# Two Helices on a Saposin B-Type Domain: A Study in Interface Chemistry

The target is a Saposin B-type domain-containing protein from *Cuerna arida*. Proteins of this family are typically small, helical and braced by disulfide bonds.

Target sequence: MASWTFFVGILLIVSAQRWAEADNLVNLSQEILKKLKTLDAEIANGLGDEKCKSGVKTHADWLKKEVDVCLKAKRAEIRSACEQELAKYPAMIDNFVDTLQRGCRGY

The binder is a minibinder of 93 residues.

Starting design: DEDEDEEEDDELAKDLLKSDIKHLQPFFESESLGPIMLKSLARPFRILELILADSGFDDPKLKEMVVDIRKVLADNKNPEEARKKILEILKKN

Predicted starting complex, target first:
């Protein structure tokens, strides 16, 4: 009887840990999609070369498709592989934003 | 149900392949793609490569083509050389 709150506390901790572990692909995907919205805004407002902006836009649209595929994948092995590769996308998108802000010099 | 999940993931792999090939077309039409953007194109093909490796979709020639394209995109710093190599790969398949 005196341990009921202890058992409830353990159950809540275990549930939170499972929830956090299951969320990593979703959390990465949400971060990437938010950064892609920022990138779209930079493309629209950027002063860079039109071919540079068009190339970045095409790539951004492609990355949106990749995120969609990964979120729809059912098998754990595929979702784990997606997680490993999508973890690299936030830095890559930041590079695109930086490239646009520099007027596509060195693109 | 493993079989049902595998069939759904095979359909995703086919959809991704079509998207990856479609998005290569601007690369062949644009001289503005520098080494940084060229290298970035390899990432979508890497995800497709990993999905194909783990799926029940068994087409060894397709898997080889995807790996070859990814490597060309990842390894070549000269966009013209990369374009030529990818065209050769596509002609074989």
């Amino acid at each position: 009887m005196a341990s009921w709150t202890f058992f409830v506390g353990i159950l809540l901790i275990v549930s939170a840990q499972r929830w956090a572990e299951a969320d990593n692909l979703v959390n990465l995907s949400q971060e990437i999609l938010k950064k892609l919205k920022t990138l779209d805004a930079e493309i629209a407002n950027g002063l860079g070369d039109e071919k540079c902006k068009s190339g970045v836009k095409t790539h951004a649209d492609w990355l949106k498709k990749e995120v969609d595929v990964c979120l729809k994948a059912k098998r754990a092995e595929i979702r784990s592989a997606c997680e490993q590769e999508l973890a690299k996308y936030p830095a890559m998108i930041d590079n695109f934003v930086d490239t646009l802000q520099r007027g596509c010099r060195g693109y | 149900d493993e079989d049902e999940d595998e069939e759904e993931d095979d359909e995703l792999a086919k959809d991704l392949l079509k998207s990856d090939i479609k998005h290569l077309q601007p690369f062949f039409e644009s001289e503005s793609l520098g080494p940084i953007m060229l290298k970035s194109l390899a990432r979508p093909f890497r995800i497709l490569e990993l999905i194909l490796a783990d799926s029940g979709f068994d087409d060894p020639k397709l898997k080889e083509m995807v790996v070859d394209i990814r490597k060309v995109l990842a390894d070549n710093k000269n966009p013209e050389e990369a374009r030529k190599k990818i065209l050769e790969i596509l002609k074989k398949n």

All structures and effects described here were calculated from models of the interface, and none was measured at the bench. Whether any of these designs binds in reality is unknown.

## The site

The binder laid two helices against the target. Trp62 of the target was the broad aromatic feature of the site, with His59 and Thr58 on one side and Glu66 on the other. Further along lay two charged regions of opposite sign: a basic stretch containing Lys72, Lys74 and Arg75, and an acidic point at Glu85. Near the target's C-terminus, Tyr107 offered a second aromatic surface.

In the starting model, helix 1 of the binder ran from the basic stretch towards Trp62 and Thr58. A loop passed near Lys51, and helix 2 returned past Tyr107, His59 and Trp62 to Glu85. The starting design was the first baseline. Each step below was compared with the baseline of the moment.

## Trp62 and its neighbours

The first replacement was L41N, in helix 2. Leu41 of the binder had lain against His59 and Trp62 of the target. Benchmarked against the baseline, the L41N variant was predicted to rank lower for binding, so Leu41 was retained. The model gave no reliable placement for Asn41, so its new contacts cannot be described. A likely reason is that a polar amide suits the face of Trp62 less well than the apolar side chain of leucine.

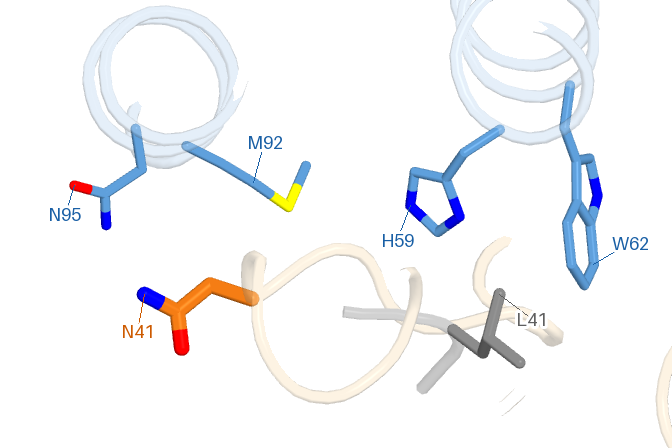
Close-up of L41N laid onto the earlier design's pose, with the old side chain gray, the new one orange, and target residues His59, Trp62, Met92 and Asn95 blue. The close-ups each come from a single predicted structure, whose polar contacts are dashed; some don't hold up in repeat predictions, and the text doesn't count them.

The next step joined two replacements, H23Y/P44A. His23, in helix 1, had touched Thr58 and Trp62, while Pro44, in helix 2, had rested against Trp62 and Glu66. As a variant of the baseline, H23Y/P44A was predicted to be a weaker binder of the target, and both original residues stayed. Neither new side chain was placed with confidence. Ala44 offers less apolar surface than proline, which may have cost contact, but Tyr23 changed at the same time and the two effects cannot be separated.

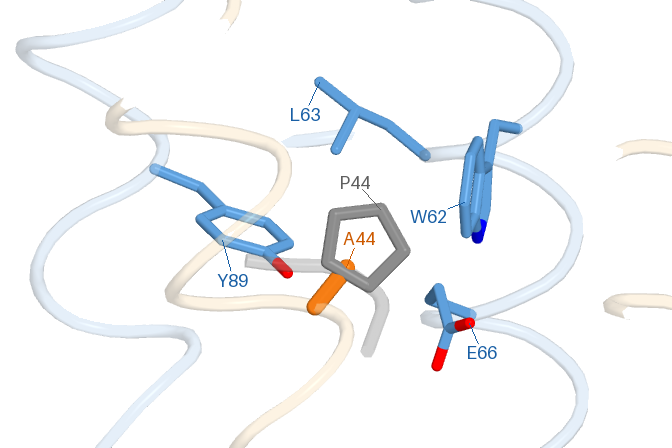
Close-up of P44A, with target residues Trp62, Leu63, Glu66 and Tyr89.

## The Glu85 and Lys74 edges

Further along helix 2, the step R46D/L50V changed two residues facing the target's acidic point. Arg46 had formed a salt bridge with Glu85, and Leu50 had lain against Ala81 and Glu85. The affinity of the R46D/L50V variant for the target was estimated to be lower than that of the baseline, which therefore kept Arg46 and Leu50. No dependable contacts were modelled for either new residue. Asp46 would bring a negative charge towards Glu85 in place of a positive one, and Val50 is smaller than leucine. Either change could have contributed, and the step does not say which did.

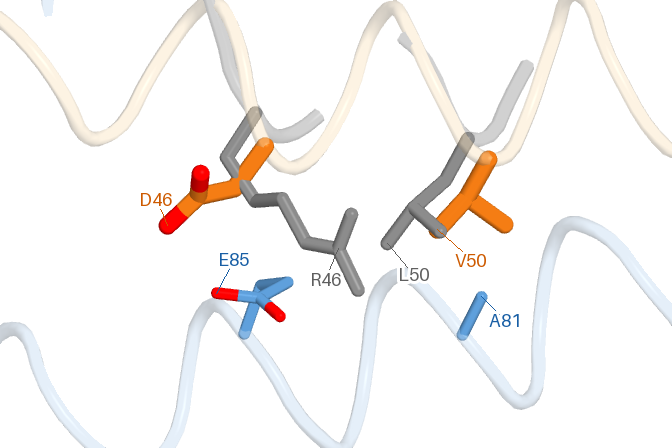
Close-up of L50V and R46D, with target residues Ala81 and Glu85.

At the opposite end of the interface, near the start of helix 1, came D5Q. Asp5 had contacted Lys74 of the target. The binder bearing D5Q was predicted to stick to the target worse than the baseline did, and Asp5 was kept. Gln5 had no confidently modelled position. The probable loss is one of charge: glutamine is neutral, whereas aspartate can attract the nearby lysine.

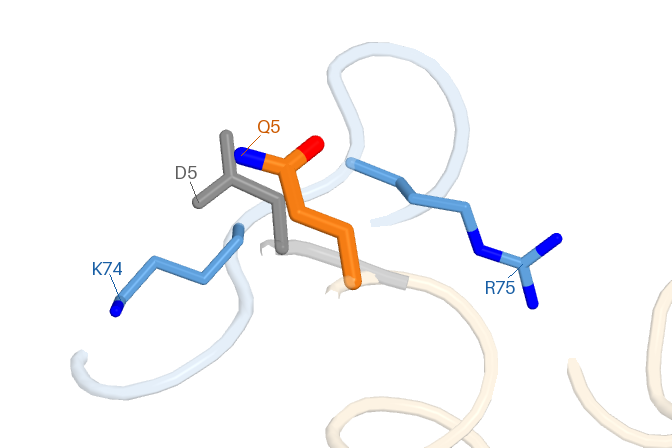
Close-up of D5Q, with target residues Lys74 and Arg75.

## Glu66, Tyr107 and Glu85

Attention then moved to the middle of helix 1, with D20F. Asp20 had hydrogen-bonded to Trp62 and lain against it, but its negative charge also sat close to that of Glu66. In the D20F variant, recognition of the target was predicted to be better, and Phe20 entered the baseline. The new ring lay against both Trp62 and Glu66. Elsewhere, Ile47 gained contact with Leu86, while Pro44 lost Glu66 and Phe45 lost Trp62. The gain probably reflects an aromatic, uncharged side chain beside Trp62 and the removal of a like charge near Glu66.

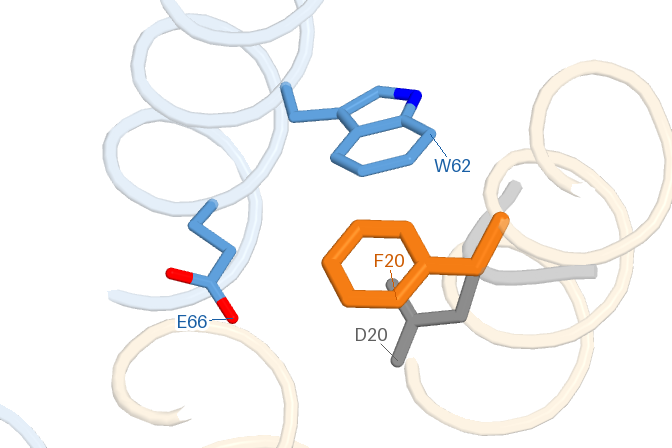
Close-up of D20F, with target residues Trp62 and Glu66.

Two positions on helix 2 changed together in M37A/L50R. Met37 had touched Gly55, Val56, His59 and Tyr107, and Leu50 had touched Ala81. Benchmarked against the baseline, the M37A/L50R variant was predicted to rank higher for binding, and both replacements were carried forward. Ala37 kept only the contact with Tyr107. Arg50 lay against Ala81, formed a salt bridge with Glu85 and hydrogen-bonded to Gln84. Backbone hydrogen bonds also appeared between Gly34 and Tyr107 and between Ile36 and Gly106, and Pro44 reached Leu63. Ser19 lost Lys65, and Ile51 lost Ile78. The new charge pairing at Glu85 is a plausible source of the gain, but the share owed to each replacement remains unknown.

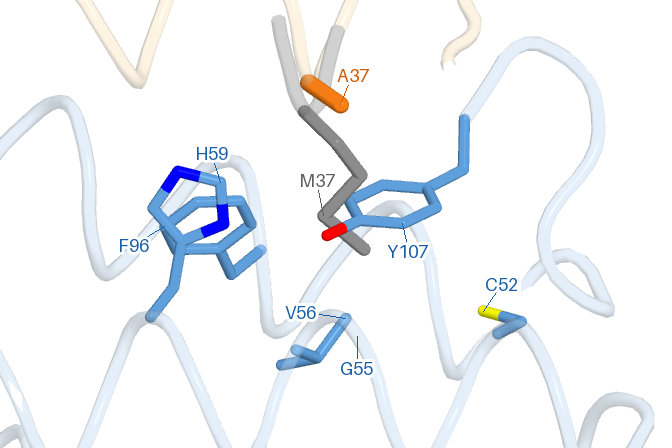
Close-up of M37A, with target residues Cys52, Gly55, Val56, His59, Phe96 and Tyr107.

## The Trp62 face of helix 1

Position 20 was changed again, by F20Y. Phe20 of the baseline touched Trp62 and Glu66. As a variant of the baseline, F20Y was predicted to be a far weaker binder of the target, so phenylalanine remained. Tyr20 still met Trp62 but no longer Glu66. Asp15 gained a salt bridge with Lys65 and Ile47 gained Cys70, while Arg46 came near the like charge of Lys88. Ile36 lost its backbone hydrogen bond with Gly106, Pro44 lost Leu63, and Asp54 lost Ile78. Tyrosine differs from phenylalanine only by a polar hydroxyl, which may suit this spot poorly, though so large a drop is not fully explained by the contacts.

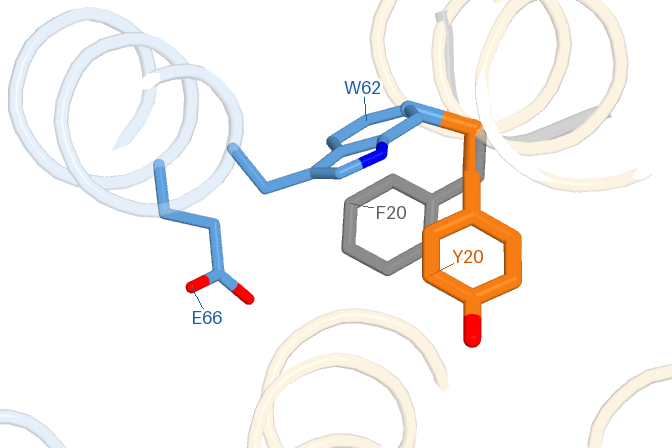
Close-up of F20Y, with target residues Trp62 and Glu66.

The same phenylalanine, with the same two contacts, was then replaced by leucine in F20L. The affinity of this variant for the target was estimated to be lower than that of the baseline, and Phe20 again stayed. Leu20 kept Trp62 and lost Glu66. Ile51 gained Ile78, but the backbone hydrogen bonds of Gly34 with Tyr107 and Ile36 with Gly106 both disappeared. Leucine is apolar but not aromatic, so it probably made a less complete partner for the tryptophan.

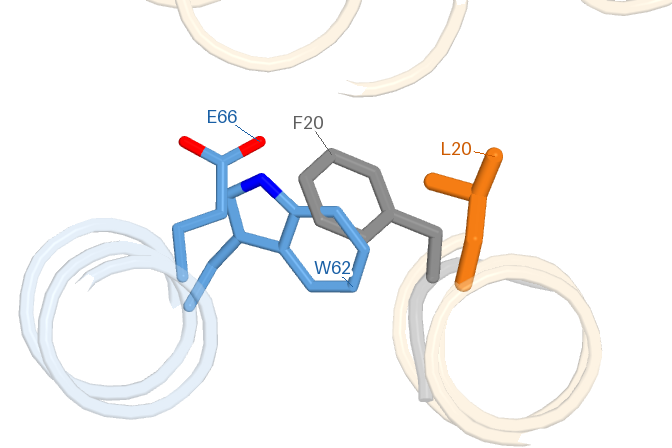
Close-up of F20L, with target residues Trp62 and Glu66.

One helical turn further on, L24K replaced a leucine that also lay against Trp62. The binder bearing L24K was predicted to stick to the target far worse than the baseline did, and Leu24 was kept. Lys24 still touched Trp62, and new salt bridges joined Asp15 to Lys65 and Glu31 to Lys51. Against these, Leu16 lost Lys65, and the backbone hydrogen bonds at Gly34 and Ile36 were lost. A charged group was probably a poor exchange for an apolar one at this aromatic surface.

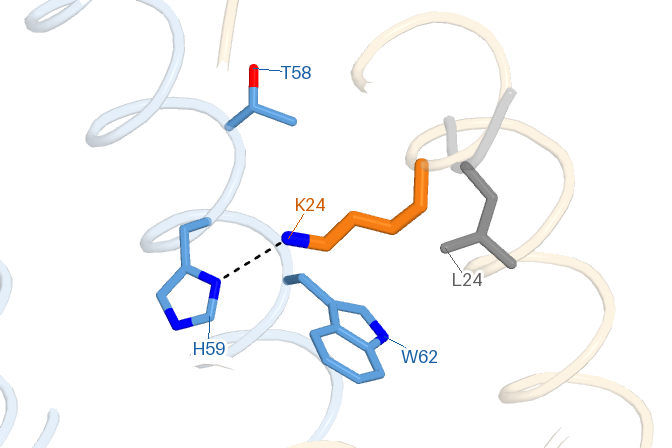
Close-up of L24K, with target residues Thr58, His59 and Trp62.

## Along helix 2 and beyond

R50Y returned to the acidic point. Arg50 of the baseline lay against Ala81 and Glu85, with a hydrogen bond to Gln84 and a salt bridge to Glu85. In the R50Y variant, recognition of the target was predicted to be much poorer, and Arg50 was retained. Tyr50 could not be placed reliably. Tyrosine lacks the positive charge needed to pair with Glu85, which is the likeliest reason for the drop.

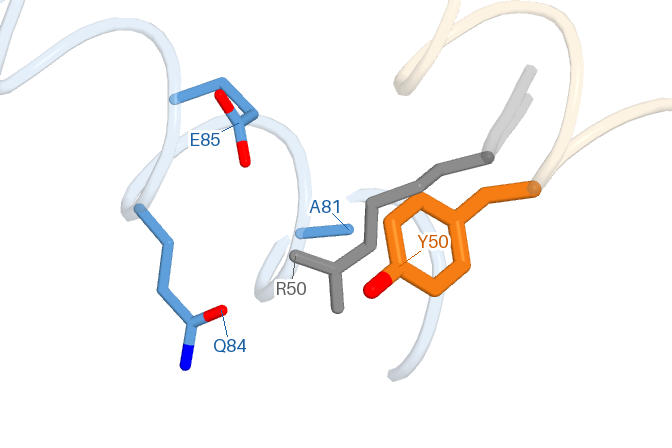
Close-up of R50Y, with target residues Ala81, Gln84 and Glu85.

The step A37Q/G56W combined a position near the start of helix 2 with one in the loop beyond its end. Ala37 had rested against Tyr107, and Gly56 had come only loosely near Arg75. Benchmarked against the baseline, the A37Q/G56W variant was predicted to rank far lower for binding, and neither replacement was adopted. Neither new side chain had a trustworthy position. Both are much larger than the residues they replaced, which may have made them hard to accommodate, but the step cannot assign the loss to one or the other.

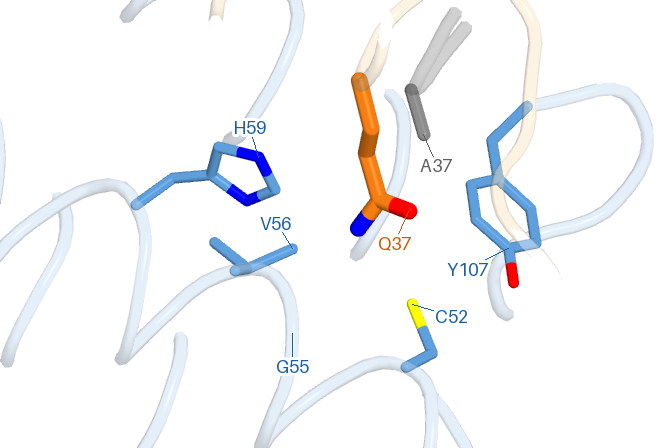
Close-up of A37Q, with target residues Cys52, Gly55, Val56, His59 and Tyr107.

## The target's C-terminus and Lys74

I36V was a small change in size alone. Ile36 had lain against Thr99, Gly106 and Tyr107, and its backbone had hydrogen-bonded with that of Gly106. As a variant of the baseline, I36V was predicted to be a weaker binder of the target, and isoleucine stayed. Val36 made only slight contact with Thr99 and Gly106, and the backbone hydrogen bond was gone. Leu16 also exchanged Lys65 for Trp62. The shorter side chain probably filled the space beside the C-terminus less well.

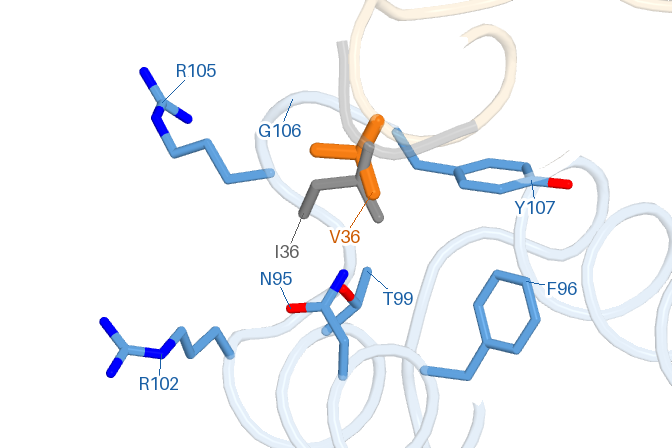
Close-up of I36V, with target residues Asn95, Phe96, Thr99, Arg102, Arg105, Gly106 and Tyr107.

Back near the start of helix 1, E8L replaced a glutamate that only grazed Lys74. The affinity of the E8L variant for the target was estimated to be far lower than that of the baseline, so Glu8 was kept. Leu8 grazed Lys74 in much the same way. Asp15 gained a salt bridge with Lys65, Ser19 gained Lys65, and Leu16 exchanged Lys65 for Trp62, while the backbone hydrogen bonds at Gly34 and Ile36 were lost. Removing a negative charge near a lysine is an expected cost, but the local contacts do not account for the size of the drop.

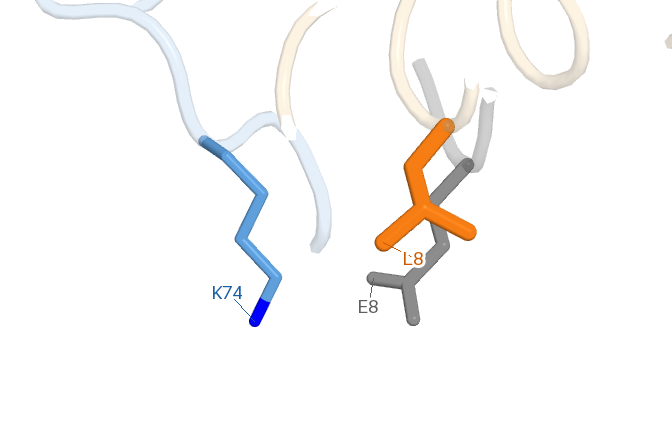
Close-up of E8L, with target residue Lys74.

## Tyr107 and the connecting loop

With A37P, position 37 changed alone. Ala37 had touched Tyr107. The binder bearing A37P was predicted to stick to the target far worse than the baseline did, and alanine stayed. Pro37 had no confident placement, so the contacts do not explain the result. Proline's rigidity is one possible cause.

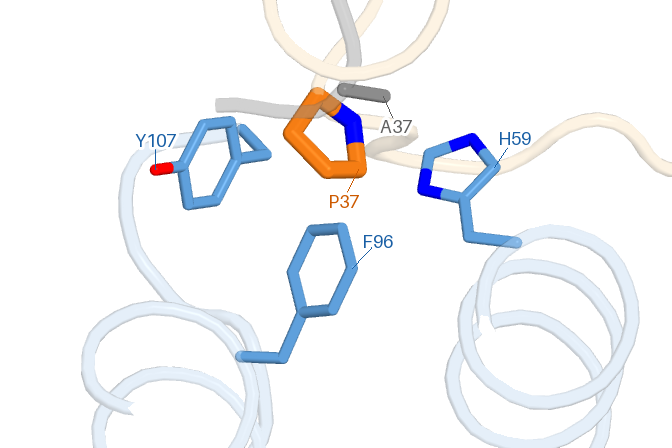
Close-up of A37P, with target residues His59, Phe96 and Tyr107.

A37E put an acidic side chain in the same place, again replacing the alanine beside Tyr107. In the A37E variant, recognition of the target was predicted to be far poorer, and Ala37 was kept. Glu37, too, lacked a reliable position. A long, charged side chain is probably ill suited to a spot where a small apolar one had sat against an aromatic ring.

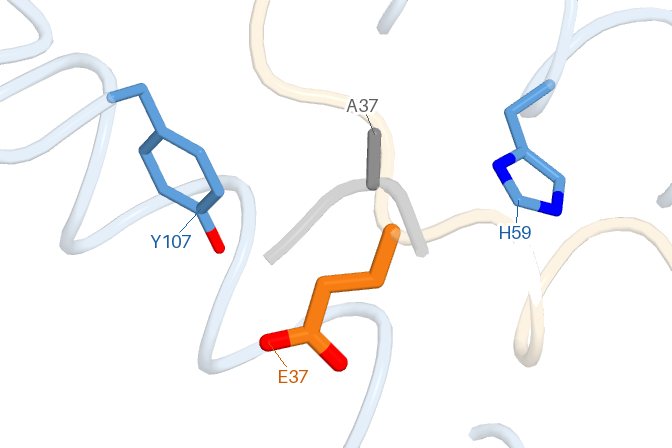
Close-up of A37E, with target residues His59 and Tyr107.

In the loop between the helices, S32A removed a hydroxyl. Ser32 had only brushed Tyr107. Benchmarked against the baseline, the S32A variant was predicted to rank higher for binding, and Ala32 was carried forward. The new residue lay against Lys51 and Cys52, His23 gained contact with Thr58, and the backbone of Ser40 hydrogen-bonded to His59. A small apolar side chain may simply sit more comfortably here than a polar one.

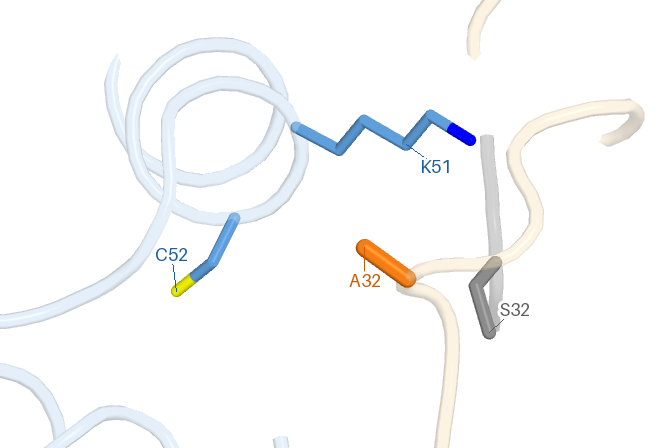
Close-up of S32A, with target residues Lys51 and Cys52.

## The design as a whole

The S32A variant was the best design overall. It carried D20F, M37A, L50R and S32A, and was predicted to bind far better than the starting design. Its interface was modelled with confidence.

Final design: DEDEDEEEDDELAKDLLKSFIKHLQPFFESEALGPIALKSLARPFRILERILADSGFDDPKLKEMVVDIRKVLADNKNPEEARKKILEILKKN

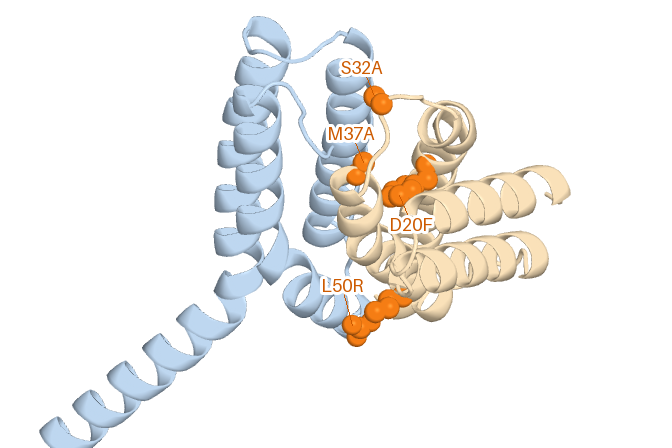
The whole final complex, with the target pale blue, the binder pale orange, and the side chains that differ from the starting design shown as orange spheres.

## What this target wants from a binder

Around Trp62, the predictions favor apolar side chains. Phenylalanine at position 20 was preferred to aspartate, tyrosine and leucine, which points to a ring without a polar group. Leucine was preferred to lysine at 24 and to asparagine at 41. His23 and Pro44 are best left in place, although they were only changed together.

Towards Lys74 and Arg75, the predictions favor keeping negative charge. Asp5 and Glu8 both did better than their uncharged replacements. In the final model, Glu6 formed a salt bridge with Arg75, and the side chain of Asp9 hydrogen-bonded to the backbone of Lys74 and Arg75, though neither position was varied.

At Glu85, the need is for positive charge. Arg50 was clearly favored over tyrosine, while its advantage over the original leucine is less certain because it arrived with M37A. Arg46 also paired with Glu85, and its replacement by aspartate was unfavorable in company with L50V.

Near Tyr107, position 37 favors alanine over proline and glutamate. Glutamine also fared badly there, but alongside G56W, and alanine's advantage over methionine was never isolated. Isoleucine at 36 was preferred to the shorter valine, and alanine at 32 to serine beside Lys51 and Cys52.

What to avoid follows from the same pattern: charge or added polarity against Trp62, acidic groups facing Glu66 or Glu85, loss of acidic groups near Lys74, and anything but a small side chain at position 37. These are preferences drawn from predictions, and only experiment can show whether they hold.